Recognition of a ferredoxin subunit by an antibody Fv

The surface covered by this antibody was a patch of strands and loops, where a tyrosine and a leucine lay side by side amid charged and polar residues. It belonged to the ferredoxin subunit of 3-phenylpropionate/trans-cinnamate dioxygenase from Ekhidna.

Target sequence: MKVKLFESQAKAKEVLNDNEPRLVRAEGKEICIVRKGERIFAFQDACAHMGENLHKGKTNYLNEIVCPLHTYRFNMKTGEEAEQRCKSLKVYDIITDSEGIHLEI

Starting design: VH: EVQLVQSGAEVKKPGSSVKVSCKASGGSSRDQAISWVRQAPGQGLEWMGVIDISDGLPNYAQKFQGRVTITADESTSTAYMELSSLRSEDTAVYYCARIIRAHPVMAYWGQGTLVTVSS VL: NFMLTQPHSVSESPGKTVTISCTRSSGSVEDFKVQWYQQRPGSAPTTVIYESTKRASGVPDRFSGSIDSSSNSASLTISGLKTEDEADYYCQSDSHDSTDAVFGGGTKLTVL

Structure prediction before any mutation:
């Protein structure tokens, strides 16, 4: 299922600050989104360790989301935790086409 | 056991480009992030950017944005750094360094590649 | 501009203790871990301290790292100083906006 997030890259940059995690609610799911330049990452908002909200966390220069509770770090493209201490995050595809930027659920 | 082997020294003219390779071997398959750091003669270390070989997504230092391109070939475990529009002040030793993800530190360094930019 | 500031040089006699500072211009040292690297002439850097206080494998326990929140700085301390400790030392941390890895300017340690 494809959900339009933005009409264009220009609109995405207007709405999303660089490296600032944001919560999106779509199709009954809570999804964290992070923009780095023209790249957008989308993954489950619940930390795979203890369920803390990842959109309340921070990113780093290694393209990881850092959980605010216990500082577990997950690769935003693959969802993999840095030390494999817990299961990977569900990650979602971002599709860019002539109609805009879409989240595939 | 962990080893990073870089391509050999290069002499370049101003305005040209250089591409340095860094082949990684050994260590954990999860520690595939390669950072690029340069050092001009008599000067300090300067971070240029990073790529995780496994996902192919680079990040660049703001100073080098637009001039540096960092790529990876997962099948050969090799990272590449290309610097364009070379100037004499780009004369430096260029290092690659492997990051330990559990403790994000540049733990293993290549031997360095001297790039000399002269007319 | 974000900076990590180190003294240009320090010197001390064998057997004594030396401390090298690394001050952040913004963002707290409590939130941004500091790494320390040693570089001998003609060689690639090697890791001494990671995550502000942890020694890398094979590093003698006379090397230690600390932070001071009031001055917003990290320190590398070398006790029982030896002539082989003569090297350049660099701190490294994330920039305040988390986009870059940043090195300090480096400190030349001379053992007299």
């Amino acid at each position: 299922m494809k959900v339009k997030l933005f009409e264009s890259q220009a609109k995405a940059k207007e709405v999303l600050n660089d490296n600032e995690p944001r919560l999106v609610r779509a199709e009954g799911k809570e999804i964290c989104i992070v923009r780095k330049g023209e790249r957008i990452f989308a993954f489950q908002d619940a930390c795979a360790h203890m369920g803390e909200n990842l959109h309340k966390g921070k990113t780093n220069y290694l393209n990881e989301i850092v959980c605010p509770l216990h500082t577990y770090r997950f690769n935003m493209k693959t969802g993999e935790e840095a030390e494999q201490r817990c299961k990977s995050l569900k990650v979602y595809d971002i599709i860019t086409d002539s109609e805009g930027i879409h989240l595939e659920i | 056991e962990v080893q990073l082997v870089q391509s050999g020294a290069e002499v370049k003219k101003p305005g040209s480009s250089v591409k340095v390779s860094c082949k990684a071997s050994g260590g954990s398959s999860r520690d595939q992030a390669i950072s690029w750091v340069r050092q001009a003669p008599g000067q300090g270390l300067e971070w240029m950017g990073v790529i995780d070989i496994s996902d192919g997504l680079p990040n660049y230092a703001q100073k080098f944005q637009g001039r540096v391109t960092i790529t990876a070939d997962e099948s050969t475990s090799t990272a590449y750094m290309e610097l364009s529009s070379l100037r004499s002040e780009d004369t430096a030793v260029y290092y690659c360094a492997r990051i330990i993800r559990a403790h994000p530190v540049m733990a293993y360094w290549g031997q360095g590649t001297l790039v000399t930019v002269s007319s | 501009n974000f900076m990590l500031t180190q003294p240009h040089s320090v010197s001390e006699s064998p057997g004594k203790t030396v401390t090298i500072s690394c001050t952040r211009s913004s963002g707290s040292v409590e939130d941004f871990k500091v790494q320390w690297y040693q570089q001998r002439p003609g060689s690639a850097p090697t890791t001494v301290i990671y995550e502000s206080t942890k020694r890398a494998s094979g590093v003698p326990d006379r090397f230690s790292g600390s932070i001071d929140s009031s001055s917003n700085s990290a320190s590398l301390t070398i006790s029982g100083l030896k002539t082989e400790d003569e090297a350049d030392y660099y701190c490294q941390s994330d920039s305040h906006d988390s986009t870059d890895a940043v090195f300090g300017g480096g400190t030349k340690l001379t053992v007299l």

Numbering ran sequentially along each chain, and binder residues are marked heavy or light. At the start, target Tyr61 was surrounded by heavy Trp47, Val50 and Ile99 and light Asp94 and Ala101. The heavy loops also reached target Arg39, Asn63, Glu64, Arg73 and Glu80. All structures and outcomes were computed, and none was measured in an assay. Each candidate was made from, and compared with, the incumbent, the best design so far.

In the presence of heavy Asn59Leu, predicted binding appeared greatly diminished. This CDR-H2 asparagine had made hydrogen bonds to target Arg39, Asn63 and the backbone of Tyr61. Leucine is similar in size but its side chain cannot make such bonds, which probably explains why no reliable complex emerged. The starting design remained the incumbent.

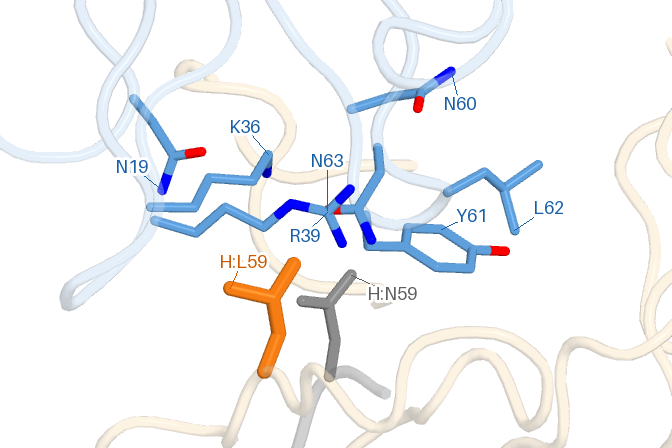
Heavy Asn59Leu, with the old side chain gray, the new one orange, and target residues including Arg39, Tyr61 and Asn63 blue. Here and below, any dashes link polar atoms that lie close in one sampled model; the text counts only contacts that most of the models share.

After heavy Asn59Met and light Thr99His together, modelled binding was reduced. Methionine rested against target Tyr61 without the asparagine's hydrogen bonds, while the CDR-L3 histidine leaned on target Asn19, which threonine had only grazed. New hydrogen bonds formed elsewhere, but light Glu51 also came near the like charge of target Glu83. Losing the amide was a plausible cause, though the two changes were not separated.

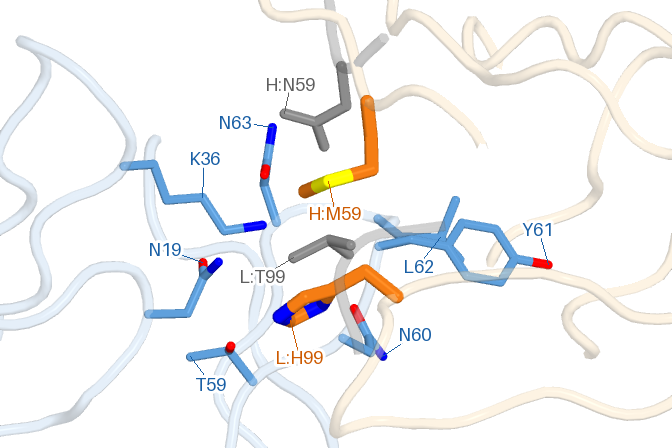
Heavy Asn59Met and light Thr99His near target Asn19, Tyr61 and Asn63.

When heavy Ala102Ser was made, predicted binding stayed put. Both small side chains lay against target Glu83 from CDR-H3, and the added hydroxyl seemed to offer no advantage. The incumbent kept its alanine.

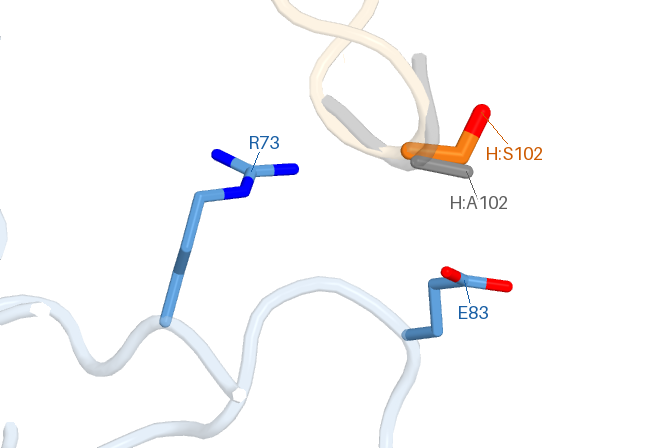
Heavy Ala102Ser beside target Arg73 and Glu83.

Computed binding with heavy Arg101Tyr improved. This CDR-H3 position gave up a salt bridge to target Glu64 and packed against target Leu62, while its backbone kept a hydrogen bond to target Arg73. Light His96 also came to rest on target Lys58. Covering a leucine with an aromatic ring was apparently worth more here than pairing charges, and this candidate became the incumbent.

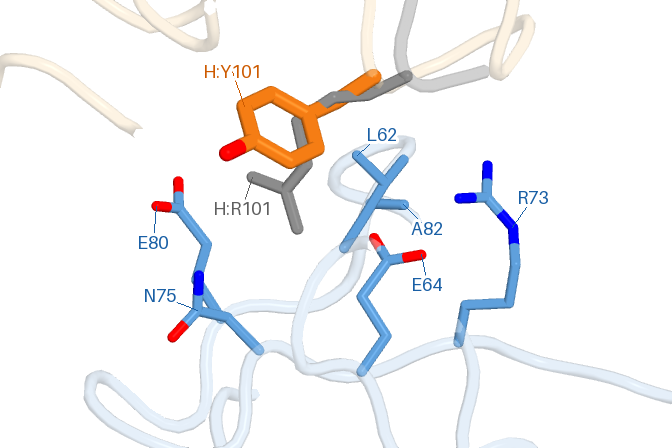
Heavy Arg101Tyr among target Leu62, Glu64 and Arg73.

With heavy Leu57Gln and Asn59Tyr present, modelled binding appeared much weaker, and the candidate was set aside. In the incumbent, the leucine had lain against target Arg39 and Phe41, close to the asparagine's hydrogen bonds. The new complex was too uncertain to inspect. Either a polar group in place of the leucine or a bulky ring in place of the amide could have unsettled CDR-H2.

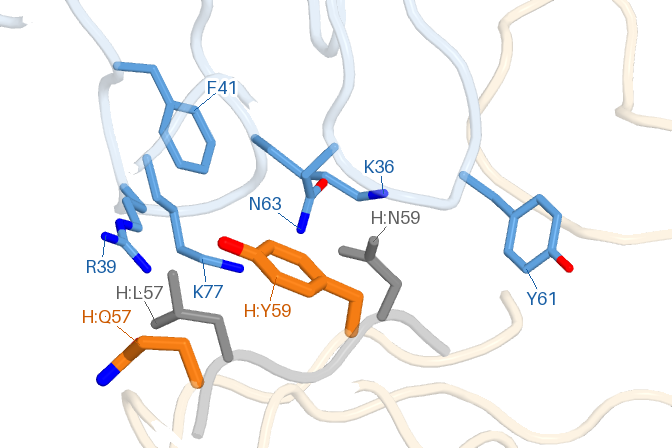
Heavy Leu57Gln and Asn59Tyr with target Arg39, Phe41, Tyr61 and Asn63.

Predicted binding after heavy Tyr101His was sharply reduced. Histidine lost both the packing against target Leu62 and the backbone bond to target Arg73, and merely brushed target Glu64, Arg73 and Ala82. Its smaller, more polar ring seemed unable to seat the loop as tyrosine had.

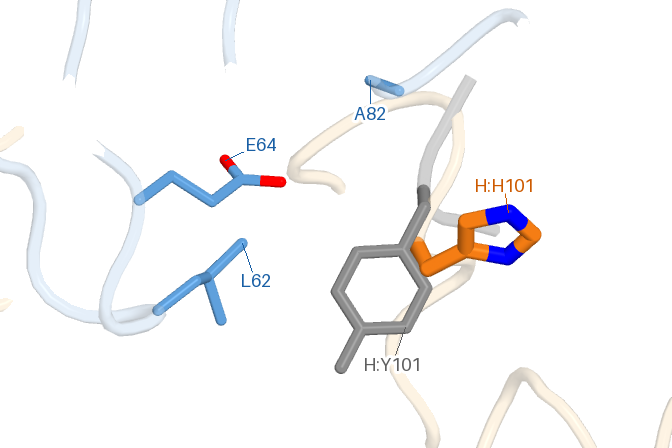
Heavy Tyr101His near target Leu62, Glu64 and Ala82.

When light Asp94Tyr was introduced in CDR-L3, computed binding went down. The tyrosine kept the aspartate's contact with target Tyr61 and added a hydrogen bond to it, and heavy Arg30 and Asn59 gained bonds too. However, heavy Trp47 and light Ala101 lost their packing against that target tyrosine. The larger side chain may have disturbed its enclosure at a cost the new bonds could not repay.

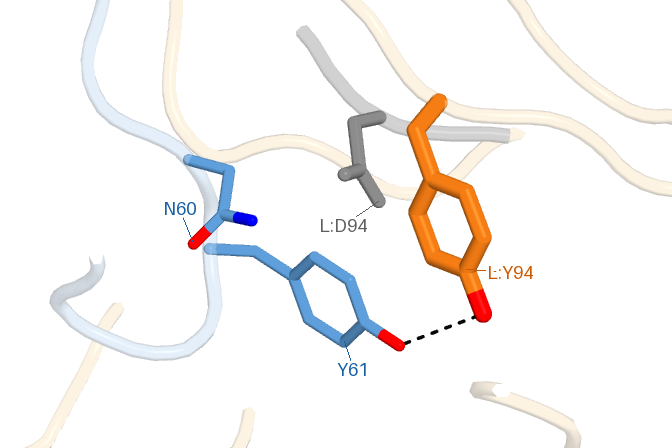
Light Asp94Tyr beside target Asn60 and Tyr61.

Modelled binding with heavy Arg30Ser and Asn59Asp worsened greatly, leaving no dependable picture of the complex. The CDR-H1 arginine had formed a salt bridge with target Glu80 and a hydrogen bond with target Gln84, and serine lacks its charge and reach. Aspartate keeps the shape of asparagine but replaces a hydrogen bond donor with a negative charge. Either change could have been responsible.

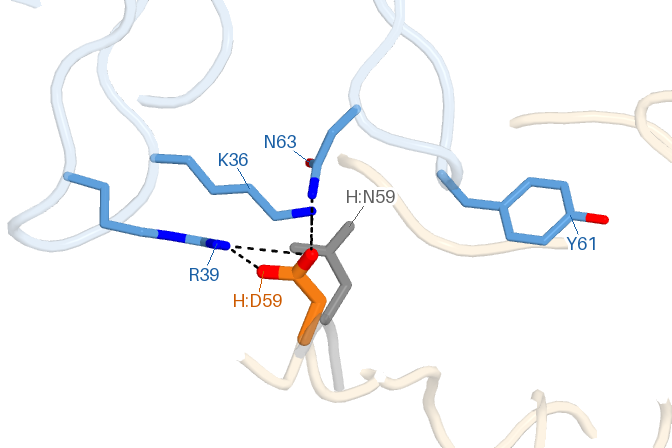
Heavy Asn59Asp among target Lys36, Arg39, Tyr61 and Asn63.

In the presence of heavy Tyr101Phe, predicted binding appeared diminished. Phenylalanine preserved the packing against target Leu62 and the backbone bond to target Arg73, so the contacts did not explain the loss. The tyrosine hydroxyl may have suited the polar surroundings, although no specific bond showed this.

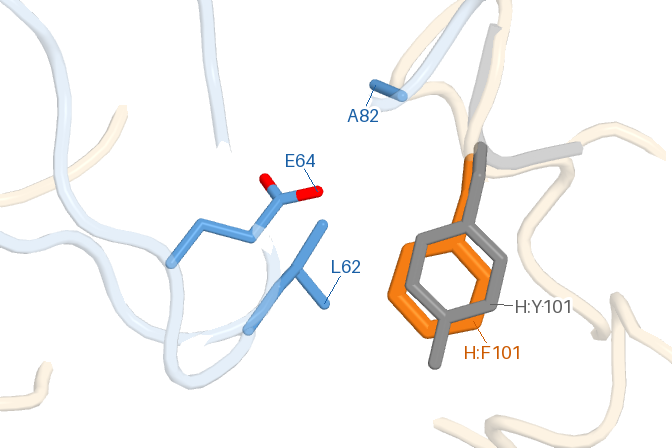
Heavy Tyr101Phe near target Leu62, Glu64 and Ala82.

After light Asp100Glu, computed binding was improved, and the change was carried forward. Both acids only skirted target Tyr61. Nearby, however, light Ser98 settled against target Asn60 and recovered a backbone hydrogen bond with target Tyr61 seen in the starting design. Meanwhile, heavy Ile99 parted from target Tyr61, and light His96 from target Lys58. The longer side chain probably acted indirectly, through the placement of CDR-L3.

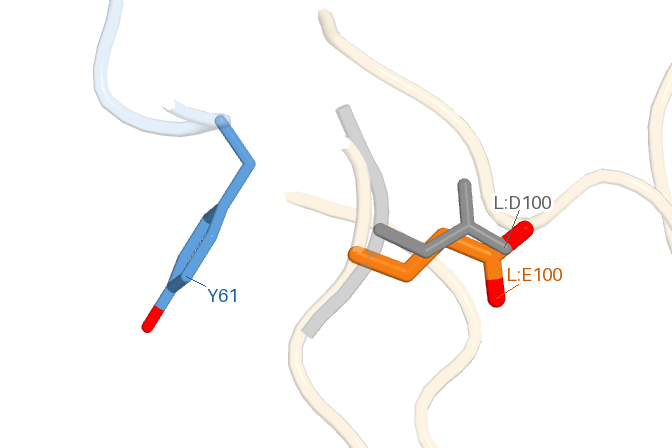
Light Asp100Glu with target Tyr61.

When heavy Asp55Arg and light Glu100Trp were made together, predicted binding fell steeply, and no trustworthy arrangement of the partners remained. The CDR-H2 aspartate had lain against target Lys77, which an arginine might repel. The glutamate had scarcely met target Tyr61, but a bulky tryptophan might distort its loop. Their contributions could not be told apart.

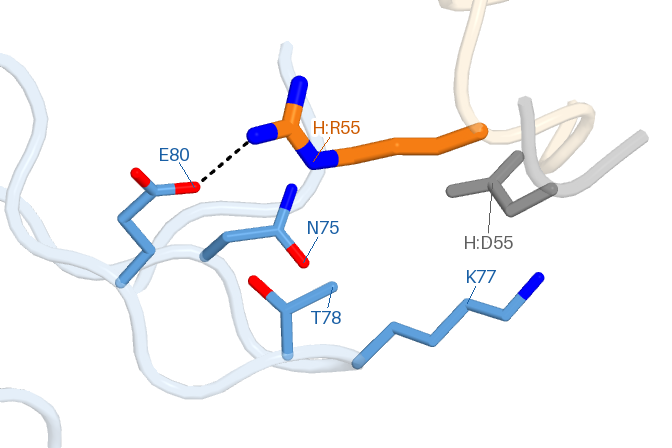
Heavy Asp55Arg near target Asn75, Lys77 and Glu80.

Modelled binding with heavy Pro58Thr held. The backbone hydrogen bond at this CDR-H2 position moved from target Arg39 to target Lys36, and heavy Leu57 gained contact with target Asn63. An interaction made through the main chain plausibly depended little on which of these side chains was attached. The incumbent kept proline.

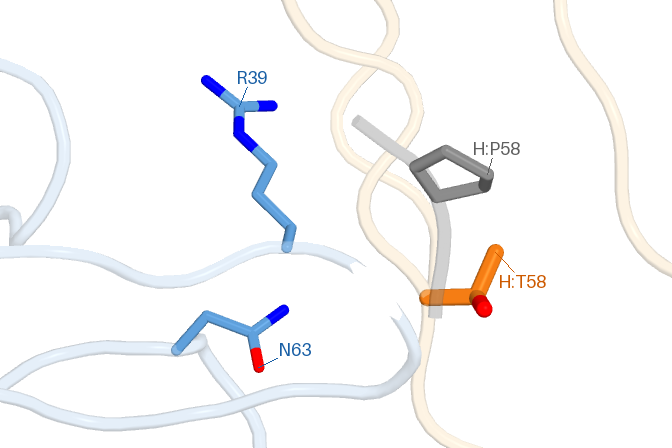
Heavy Pro58Thr beside target Arg39 and Asn63.

With heavy Pro104Ala and light Ser98Leu present, predicted binding appeared enhanced. Alanine gave up most of the CDR-H3 proline's contact with target Arg73. Leucine kept the serine's backbone bond to target Tyr61 and its contact with target Asn60, and extended the packing to target Lys58 and Val66. Several hydrogen bonds from the heavy chain also rearranged. The added nonpolar surface offered a reasonable explanation, but neither change was tested alone. Both passed into the new incumbent.

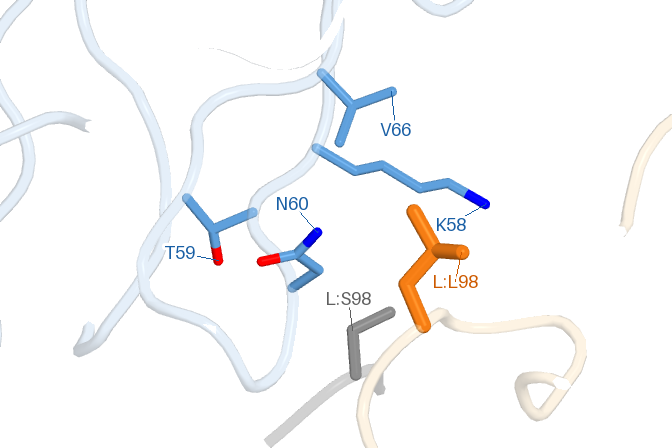
Light Ser98Leu among target Lys58, Asn60 and Val66.

After light Asp94Leu and Asp97Asn, computed binding was essentially unchanged. Light Asp94 had by then acquired a hydrogen bond to target Tyr61, and leucine retained only the packing. Light residue 97 stayed at the fringe of target Thr59 in either form. Neither negative charge seemed essential, but the incumbent stood.

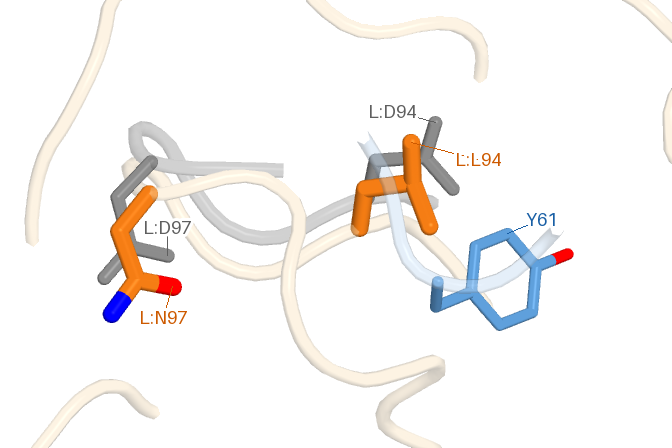
Light Asp94Leu and Asp97Asn with target Tyr61.

When heavy Arg30Phe and light Asp94Tyr were combined, modelled binding went down. Phenylalanine still touched target Glu80 but lost the salt bridge to it and a hydrogen bond to the backbone of target Ala82. The new tyrosine met target Tyr61 without a hydrogen bond, and light Leu98 slipped away from target Val66. Because light Asp94Tyr had already been unfavorable alone, the cost of replacing the arginine remained uncertain.

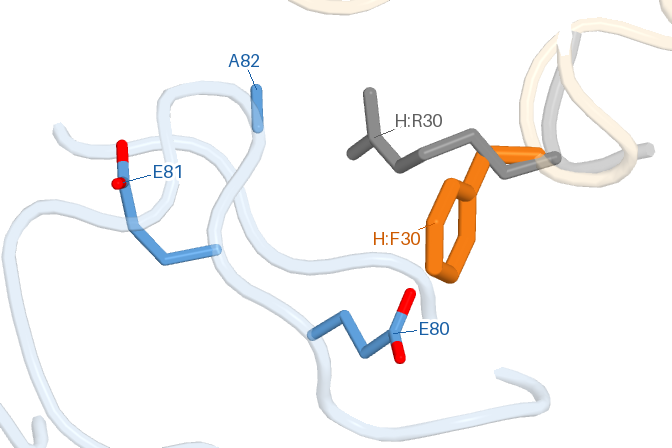
Heavy Arg30Phe near target Glu80, Glu81 and Ala82.

The best design of the series carried heavy Arg101Tyr and Pro104Ala with light Ser98Leu and Asp100Glu. Its predicted binding ranked far above that of the start, and its interface was modelled with confidence.

Final design: VH: EVQLVQSGAEVKKPGSSVKVSCKASGGSSRDQAISWVRQAPGQGLEWMGVIDISDGLPNYAQKFQGRVTITADESTSTAYMELSSLRSEDTAVYYCARIIYAHAVMAYWGQGTLVTVSS VL: NFMLTQPHSVSESPGKTVTISCTRSSGSVEDFKVQWYQQRPGSAPTTVIYESTKRASGVPDRFSGSIDSSSNSASLTISGLKTEDEADYYCQSDSHDLTEAVFGGGTKLTVL

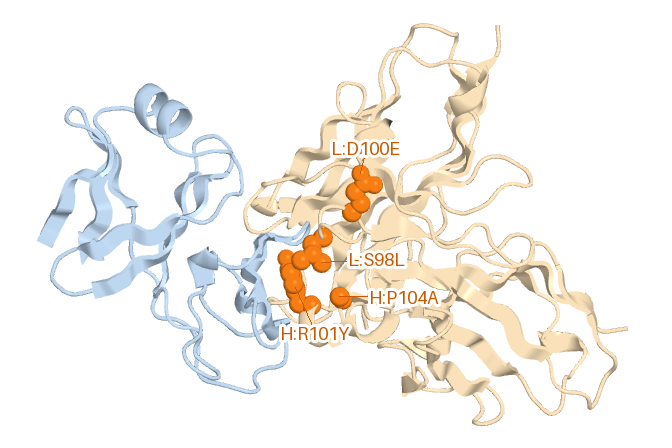
The whole final complex, with the target pale blue, the binder pale orange, and side chains that differ from the start as orange spheres.

The predictions favored a binder that enclosed target Tyr61 with heavy Trp47 and Val50 and light Asp94 and Ala101, while heavy Asn59 bonded to its backbone and to target Asn63. Every candidate lacking that neutral amide fared worse, although only leucine was tested alone. Beside target Leu62, heavy position 101 was best served by tyrosine, ahead of arginine, phenylalanine and histidine. In CDR-L3, the models preferred glutamate at light 100 and, in company with alanine at heavy 104, a leucine at light 98 reaching target Val66.

The predictions tolerated serine at heavy 102 and threonine at heavy 58, and argued against a ring as bulky as tyrosine at light 94. On the weaker evidence of paired changes, they also favored keeping heavy Leu57 against target Phe41, and avoiding the loss or reversal of charge where heavy Arg30 faced target Glu80 and heavy Asp55 faced target Lys77.